# Designing a minibinder against a LysR substrate-binding protein

A tryptophan at the very end of the target chain marks one side of this site, which also takes in a β-strand, a neighbouring helix and several loops. The target is the substrate-binding protein of a LysR family transcriptional regulator from Actinomycetes.

Target sequence: MGVSLQAVIDEPLLAVMPADAPLVTRPPGRADIPLAELRDRPLISLPRGTGVRGALDRACARAGFQPRIAFEAAAPHLLARLAARGLGVAVLPASSTGTAPALGMRTLTITQPALRARIALAWRTGGPGGLAARTLLKQLRTSW

Starting minibinder, 71 residues: PTFDLVIFVDFAPGGAELTLIDLSSPDDIRTVRLPVTVEYALRIVRAVLEGHWGIEQLAALVEELREEDRQ

In silico complex, binder last:
């Protein structure tokens, strides 16, 4: 009996900030931001031990710098609210940014390197948990 | 593909067990086992999807749910 595994999150990390922030307006119309442009800027992130924070920390380390984490919060909606107040650039998975335009915020795709959050669900193949796992996946209505 | 978190769900008589495997730091792999009901397992997975919570925060959430059920 083996182990079955399914990605439940595999999505880009975005930089989120108010639409009038200099990073968005200089240059106007940008859709992307290289990771290096986040150097020394106040960032708003999830705590250590989360996949989003880990991806950010690893990418910055490989690029030769540490991210400046000005604020930490346990939930993505709190990060978005702090960013909306101009307290820093929030780093969030794309699925957590659906309300950003309504809040007057822009989302930029982080590039060079692209950052991604990846989370998997796993279970015993053919075991009693297999039906429950498939039911859970169906209820979550993720991109499977 | 490299994952940051793996949620292993294993069922046993009387409930389920979640094993949360934090792979976000390759030099410090951390694992937490959470005996839970099937209902709690669903709530924990949804919380992860909505907030990308760390394993300590998820364990604390389980205890909060258990305390609520006792009241």
């Amino acid at each position: 009996m083996g182990v079955s595994l399914q990605a439940v999150i595999d999505e880009p990390l975005l930089a989120v900030m108010p639409a009038d922030a200099p990073l968005v307006t200089r240059p106007p119309g940008r859709a992307d931001i290289p990771l290096a442009e986040l150097r020394d800027r106040p960032l708003i992130s999830l705590p250590r031990g989360t996949g989003v924070r880990g991806a950010l920390d690893r990418a910055c380390a490989r690029a030769g710098f540490q991210p400046r984490i000005a604020f930490e919060a346990a939930a993505p909606h709190l990060l978005a609210r702090l960013a909306a107040r101009g307290l820093g650039v929030a780093v969030l998975p794309a699925s957590s940014t659906g309300t950003a335009p309504a809040l007057g915020m822009r989302t930029l795709t982080i590039t060079q390197p692209a950052l991604r959050a990846r989370i998997a669900l796993a279970w015993r193949t053919g075991g009693p948990g297999g039906l429950a796992a498939r039911t859970l996946l169906k209820q979550l209505r993720t991109s499977w | 593909p490299t994952f940051d978190l793996v949620i292993f769900v294993d069922f046993a008589p009387g409930g389920a067990e979640l094993t949360l495997i934090d792979l976000s730091s390759p030099d410090d792999i951390r694992t937490v086992r959470l005996p839970v009901t099937v209902e709690y397992a669903l709530r924990i997975v949804r919380a992860v999807l909505e907030g990308h919570w760390g394993i300590e925060q998820l364990a604390a959430l389980v205890e909060e749910l258990r305390e609520e059920d006792r009241q």

All structures and binding outcomes here are computational estimates, and none has been measured. In the starting model, the binder's first strand pairs with target residues R118 to A122, while its first helix lies against target I119, L136 and L140.

## 1. D4N and I7T

With D4N and I7T, predicted affinity falls far below that of the start. Binder D4 had formed a salt bridge with target R58, while I7 paired with the target strand and touched its L121. The variant cannot be placed reliably, so there are no new contacts to read, and neither mutation can be singled out.

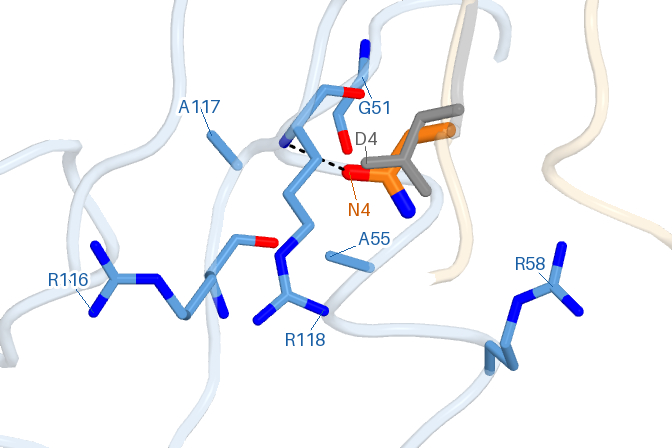
D4N, with the old side chain gray, the new one orange, and target residues including R58 and R118 blue. Each close-up shows one of several predicted models, with close polar atoms joined by dashes; the description keeps to bonds found in a majority of the models.

## 2. F11D

F11D comes out ahead in the prediction and becomes the running best. The phenylalanine rested against target G129 and A132, whereas the aspartate hydrogen-bonds to the backbone of target G130, L131 and A132. A helix begins here, so the carboxylate probably caps its exposed amide groups, which a phenyl ring cannot do.

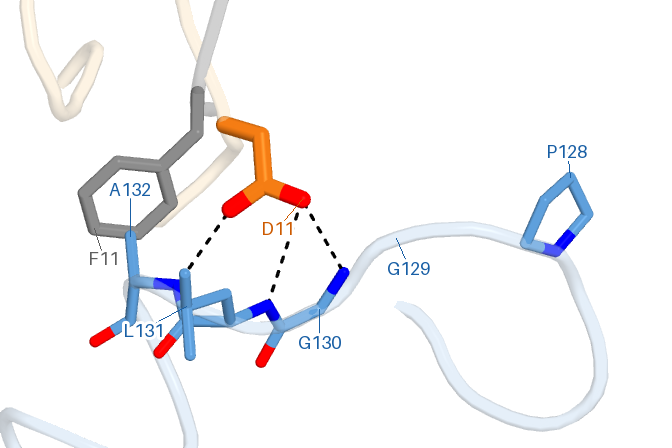
F11D beside target residues P128 to A132.

## 3. F8Q

Predicted binding is essentially unchanged by F8Q, which is not kept. The ring reached target V3, A122, W123 and R124, and glutamine retains only A122. That broader packing appears dispensable.

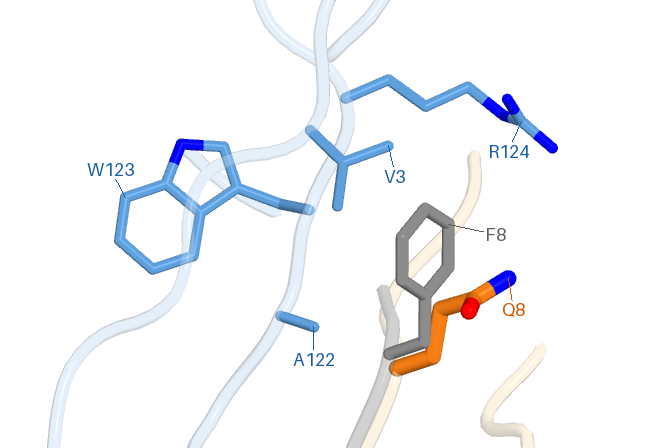
F8Q with target V3, A122, W123 and R124.

## 4. V6A

V6A ranks level with the running best and is set aside. Valine only grazed target A120 and A122, and alanine still grazes A120, so there was probably little to lose.

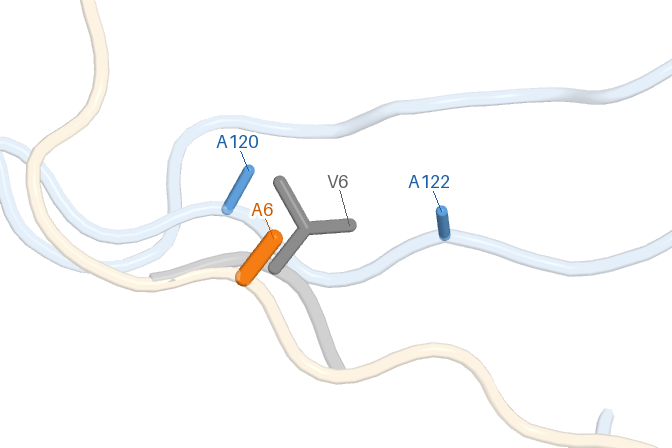
V6A with target A120 and A122.

## 5. D4T and R46K

Together, D4T and R46K are computed to be neutral, and the running best stands. Threonine gives up the salt bridge to target R58 and hydrogen bonds to target R118, while lysine loses the hydrogen bond to target S143. Binder F3 also sheds some packing, but binder P1 finds target A59, P113 and L115, which may compensate.

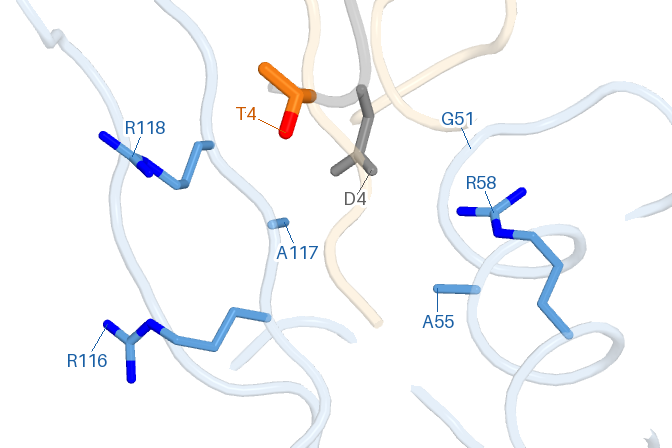
D4T with target G51, R58 and R118 among its neighbours.

## 6. F3Q and R46T

The variant with F3Q and R46T ranks far lower and is dropped. Binder F3, just before the first strand, lay among target L5, A7 and R118 to A120. Glutamine makes hydrogen bonds but loses target L5, A7 and I119, binder T46 lacks the bond to target S143, and the binder shifts. Lost hydrophobic packing is a plausible cause, though this pair alone cannot establish it.

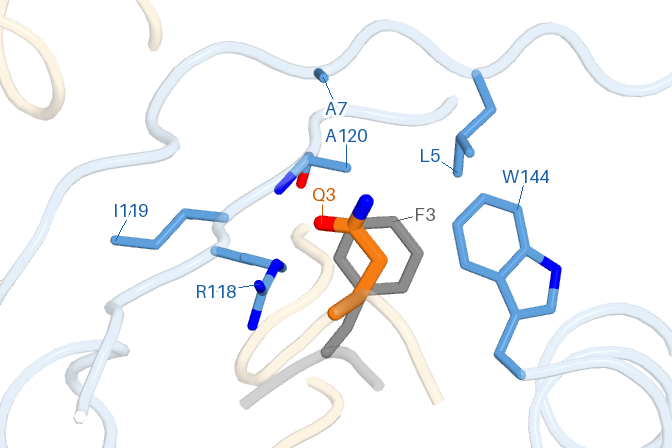
F3Q with target L5, A7 and R118 to A120.

## 7. D10W

D10W reduces predicted binding and is not carried forward. On the binder's first strand, aspartate formed a salt bridge with target R124. Tryptophan instead lies against target G129, A132 and A133 in an altered pose. Both the lost charge and the added bulk may contribute.

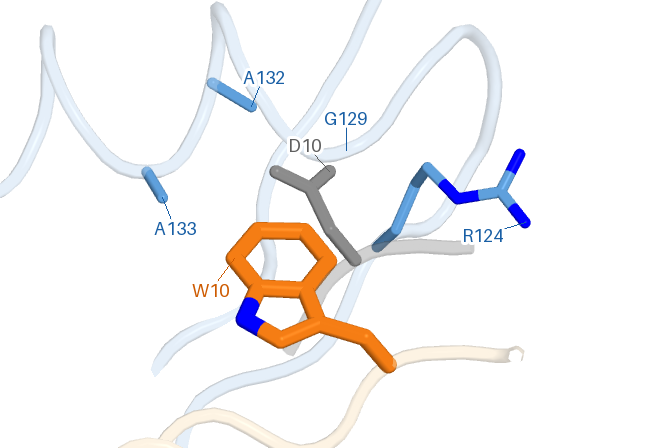
D10W with target R124, G129, A132 and A133.

## 8. R46T

On its own, R46T leaves predicted affinity about where it was, and the running best stays. The hydrogen bond from the binder helix to target S143 disappears, and threonine finds no lasting partner. This points to F3Q, alone or in combination, as the damaging mutation in variant 6.

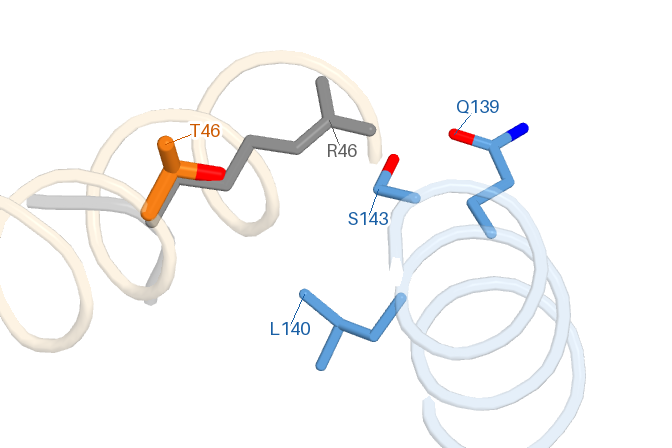
R46T with target Q139, L140 and S143.

## 9. L42V and R46A

L42V with R46A comes out even in the prediction and is not adopted. Binder L42 covered target L136, Q139 and L140, whereas valine touches A132 and L136. Alanine again removes the bond to target S143. This part of the binder helix seems to tolerate smaller side chains.

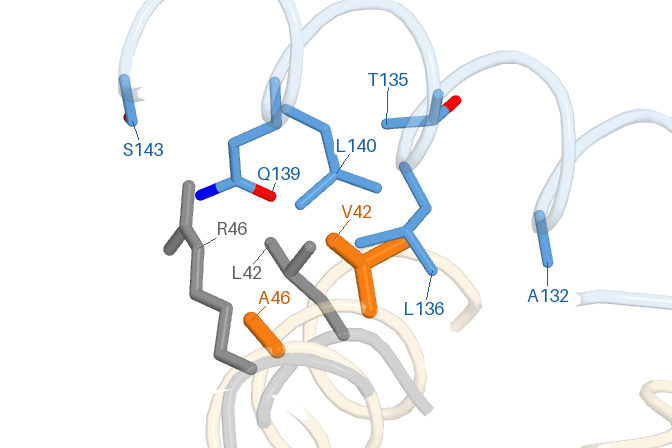
L42V and R46A with target residues including L136, L140 and S143.

## 10. A41G

Predicted affinity rises with A41G, which joins F11D in the running best. Alanine on the binder helix pressed against target L136, which glycine hardly reaches. Elsewhere, binder I7, V9 and D11 gain target I119, L137 and P128, respectively, although V9 loses other contacts. Glycine usually costs helix stability, but removing the methyl group may let the surfaces settle together differently.

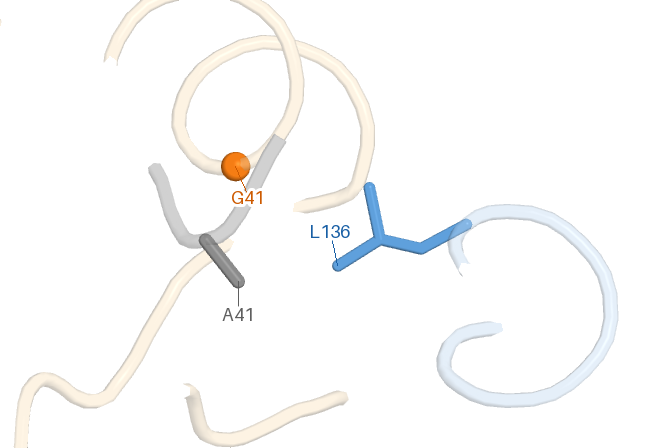
A41G with target L136.

## 11. W53A

W53A makes no appreciable difference to predicted binding, so the tryptophan stays. In this pose the binder's loop residue only brushes target T50, and alanine is similarly peripheral to target T50 and A74.

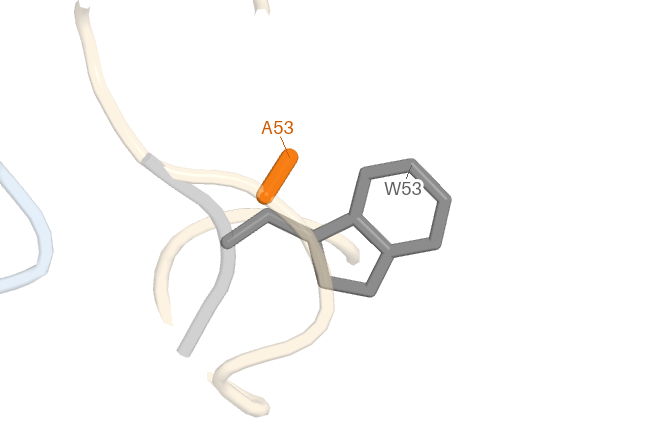
W53A, with no target residue near enough to be drawn.

## 12. D4T and L49K

The combination of D4T and L49K ranks alongside the running best without replacing it. Binder L49 touched target V8, I9, I119 and W144. Lysine keeps W144 and hydrogen-bonds to the backbone of target S143, perhaps offsetting the lost packing. Threonine again loses the bridge to target R58 as binder P1 gains contacts.

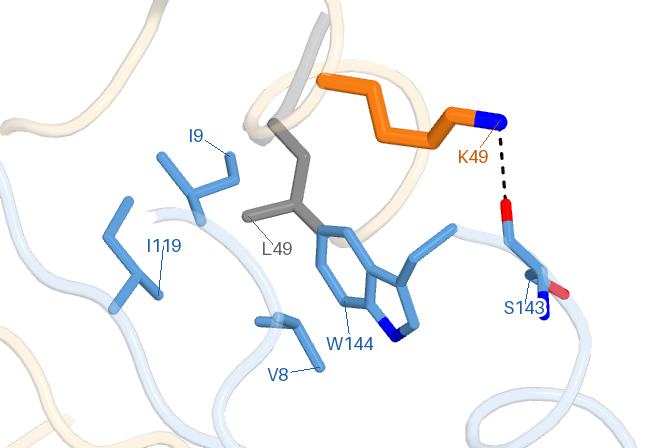
L49K with target V8, I9, I119, S143 and W144.

## 13. S25D and E50D

S25D with E50D is computed to be favorable, and both enter the running best. Binder loop position 25 has no persistent target contact before or after. On the binder helix, E50 lay against target W144, whereas the shorter D50 meets target P76. Binder V45 now reaches target S143 and W144, and binder L5 adds a backbone hydrogen bond to target R118, while D4 loses its bridge to target R58. The gain may come from this rearrangement, but neither mutation can take the credit alone.

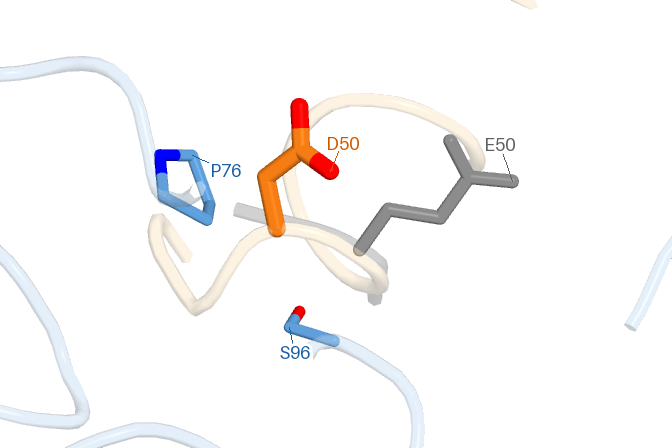
E50D with target P76 and S96, the old binder superimposed on the new pose.

## 14. V38R

With V38R, predicted binding holds steady, and valine is retained. Arginine on the binder helix keeps target T135 and Q139 but loses L136. Its aliphatic stem may stand in for part of the valine.

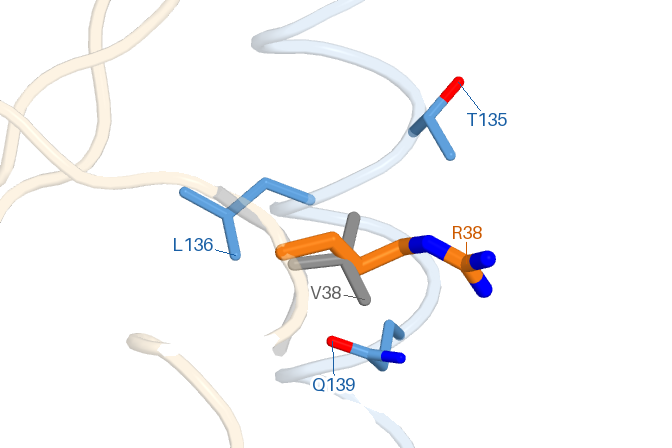
V38R with target T135, L136 and Q139.

## 15. D10Y and A16V

D10Y plus A16V comes out far behind in the prediction and is discarded. Tyrosine touches target R124 but cannot form the salt bridge. On the binder's second strand, A16 sat against target A132 and A133, while valine meets A132 and L136 with the binder displaced. Lost charge, crowding or both could be responsible.

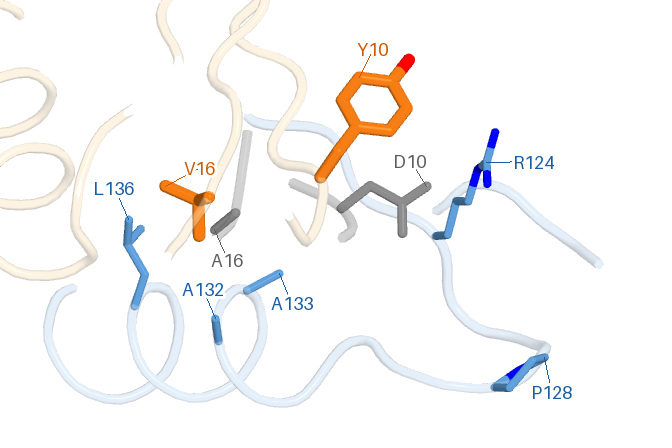
A16V and D10Y with target residues including R124, A132 and L136.

## 16. A16L

A16L sharply lowers predicted affinity, leaving the running best in place. Leucine keeps target A132 and A133 and adds L136, yet the pose moves and binder L5 loses its backbone bond to target R118. The larger side chain probably wedges the binder away from its preferred position, as valine may have done in variant 15.

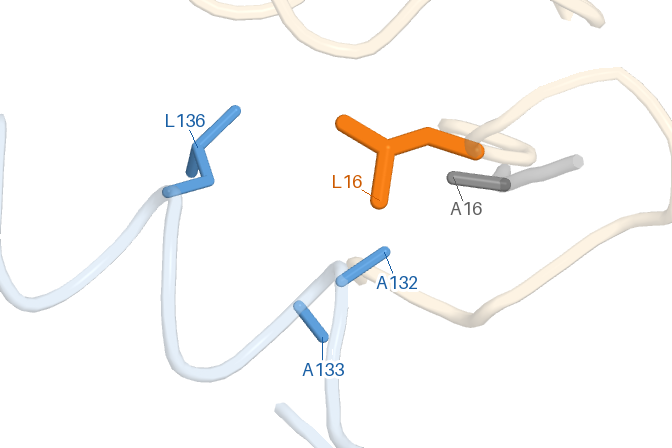
A16L with target A132, A133 and L136.

## The final design

The best design overall is variant 13, which carries F11D, S25D, A41G and E50D. It ranks far above the start in predicted binding, and its interface is modelled with confidence.

Final sequence: PTFDLVIFVDDAPGGAELTLIDLSDPDDIRTVRLPVTVEYGLRIVRAVLDGHWGIEQLAALVEELREEDRQ

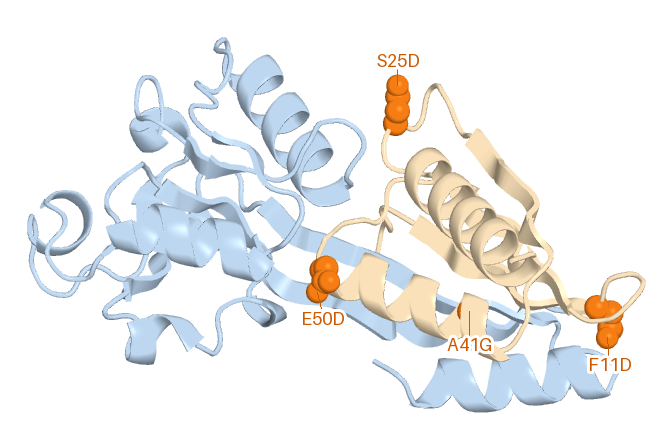
The final complex, with the target pale blue, the binder pale orange and the side chains that differ from the start as orange spheres.

## What this target wants

The predictions favor a binder that extends the target's sheet, with binder L5, I7 and V9 pairing through their backbones with target R118, A120 and A122. At one end of that strand, they favor a large hydrophobic residue like F3 against target L5, A7 and I119. At the other, they favor two aspartates: binder D10 for target R124, and D11 for the backbone at the start of the target helix.

Facing that helix, small residues are preferred, with alanine at binder position 16 and glycine at 41. Binder V45, V48 and L49 supply a nonpolar surface for target W144, although lysine at 49 is tolerated alongside D4T. Aspartates at binder positions 25 and 50 are supported only as a pair, and positions 6, 8, 38, 42, 46 and 53 accept the mutations tried, in the backgrounds tested.

The predictions argue against bulk at binder position 16, an aromatic in place of D10 and, less certainly because they were tested only in pairs, polar replacements for F3 or I7.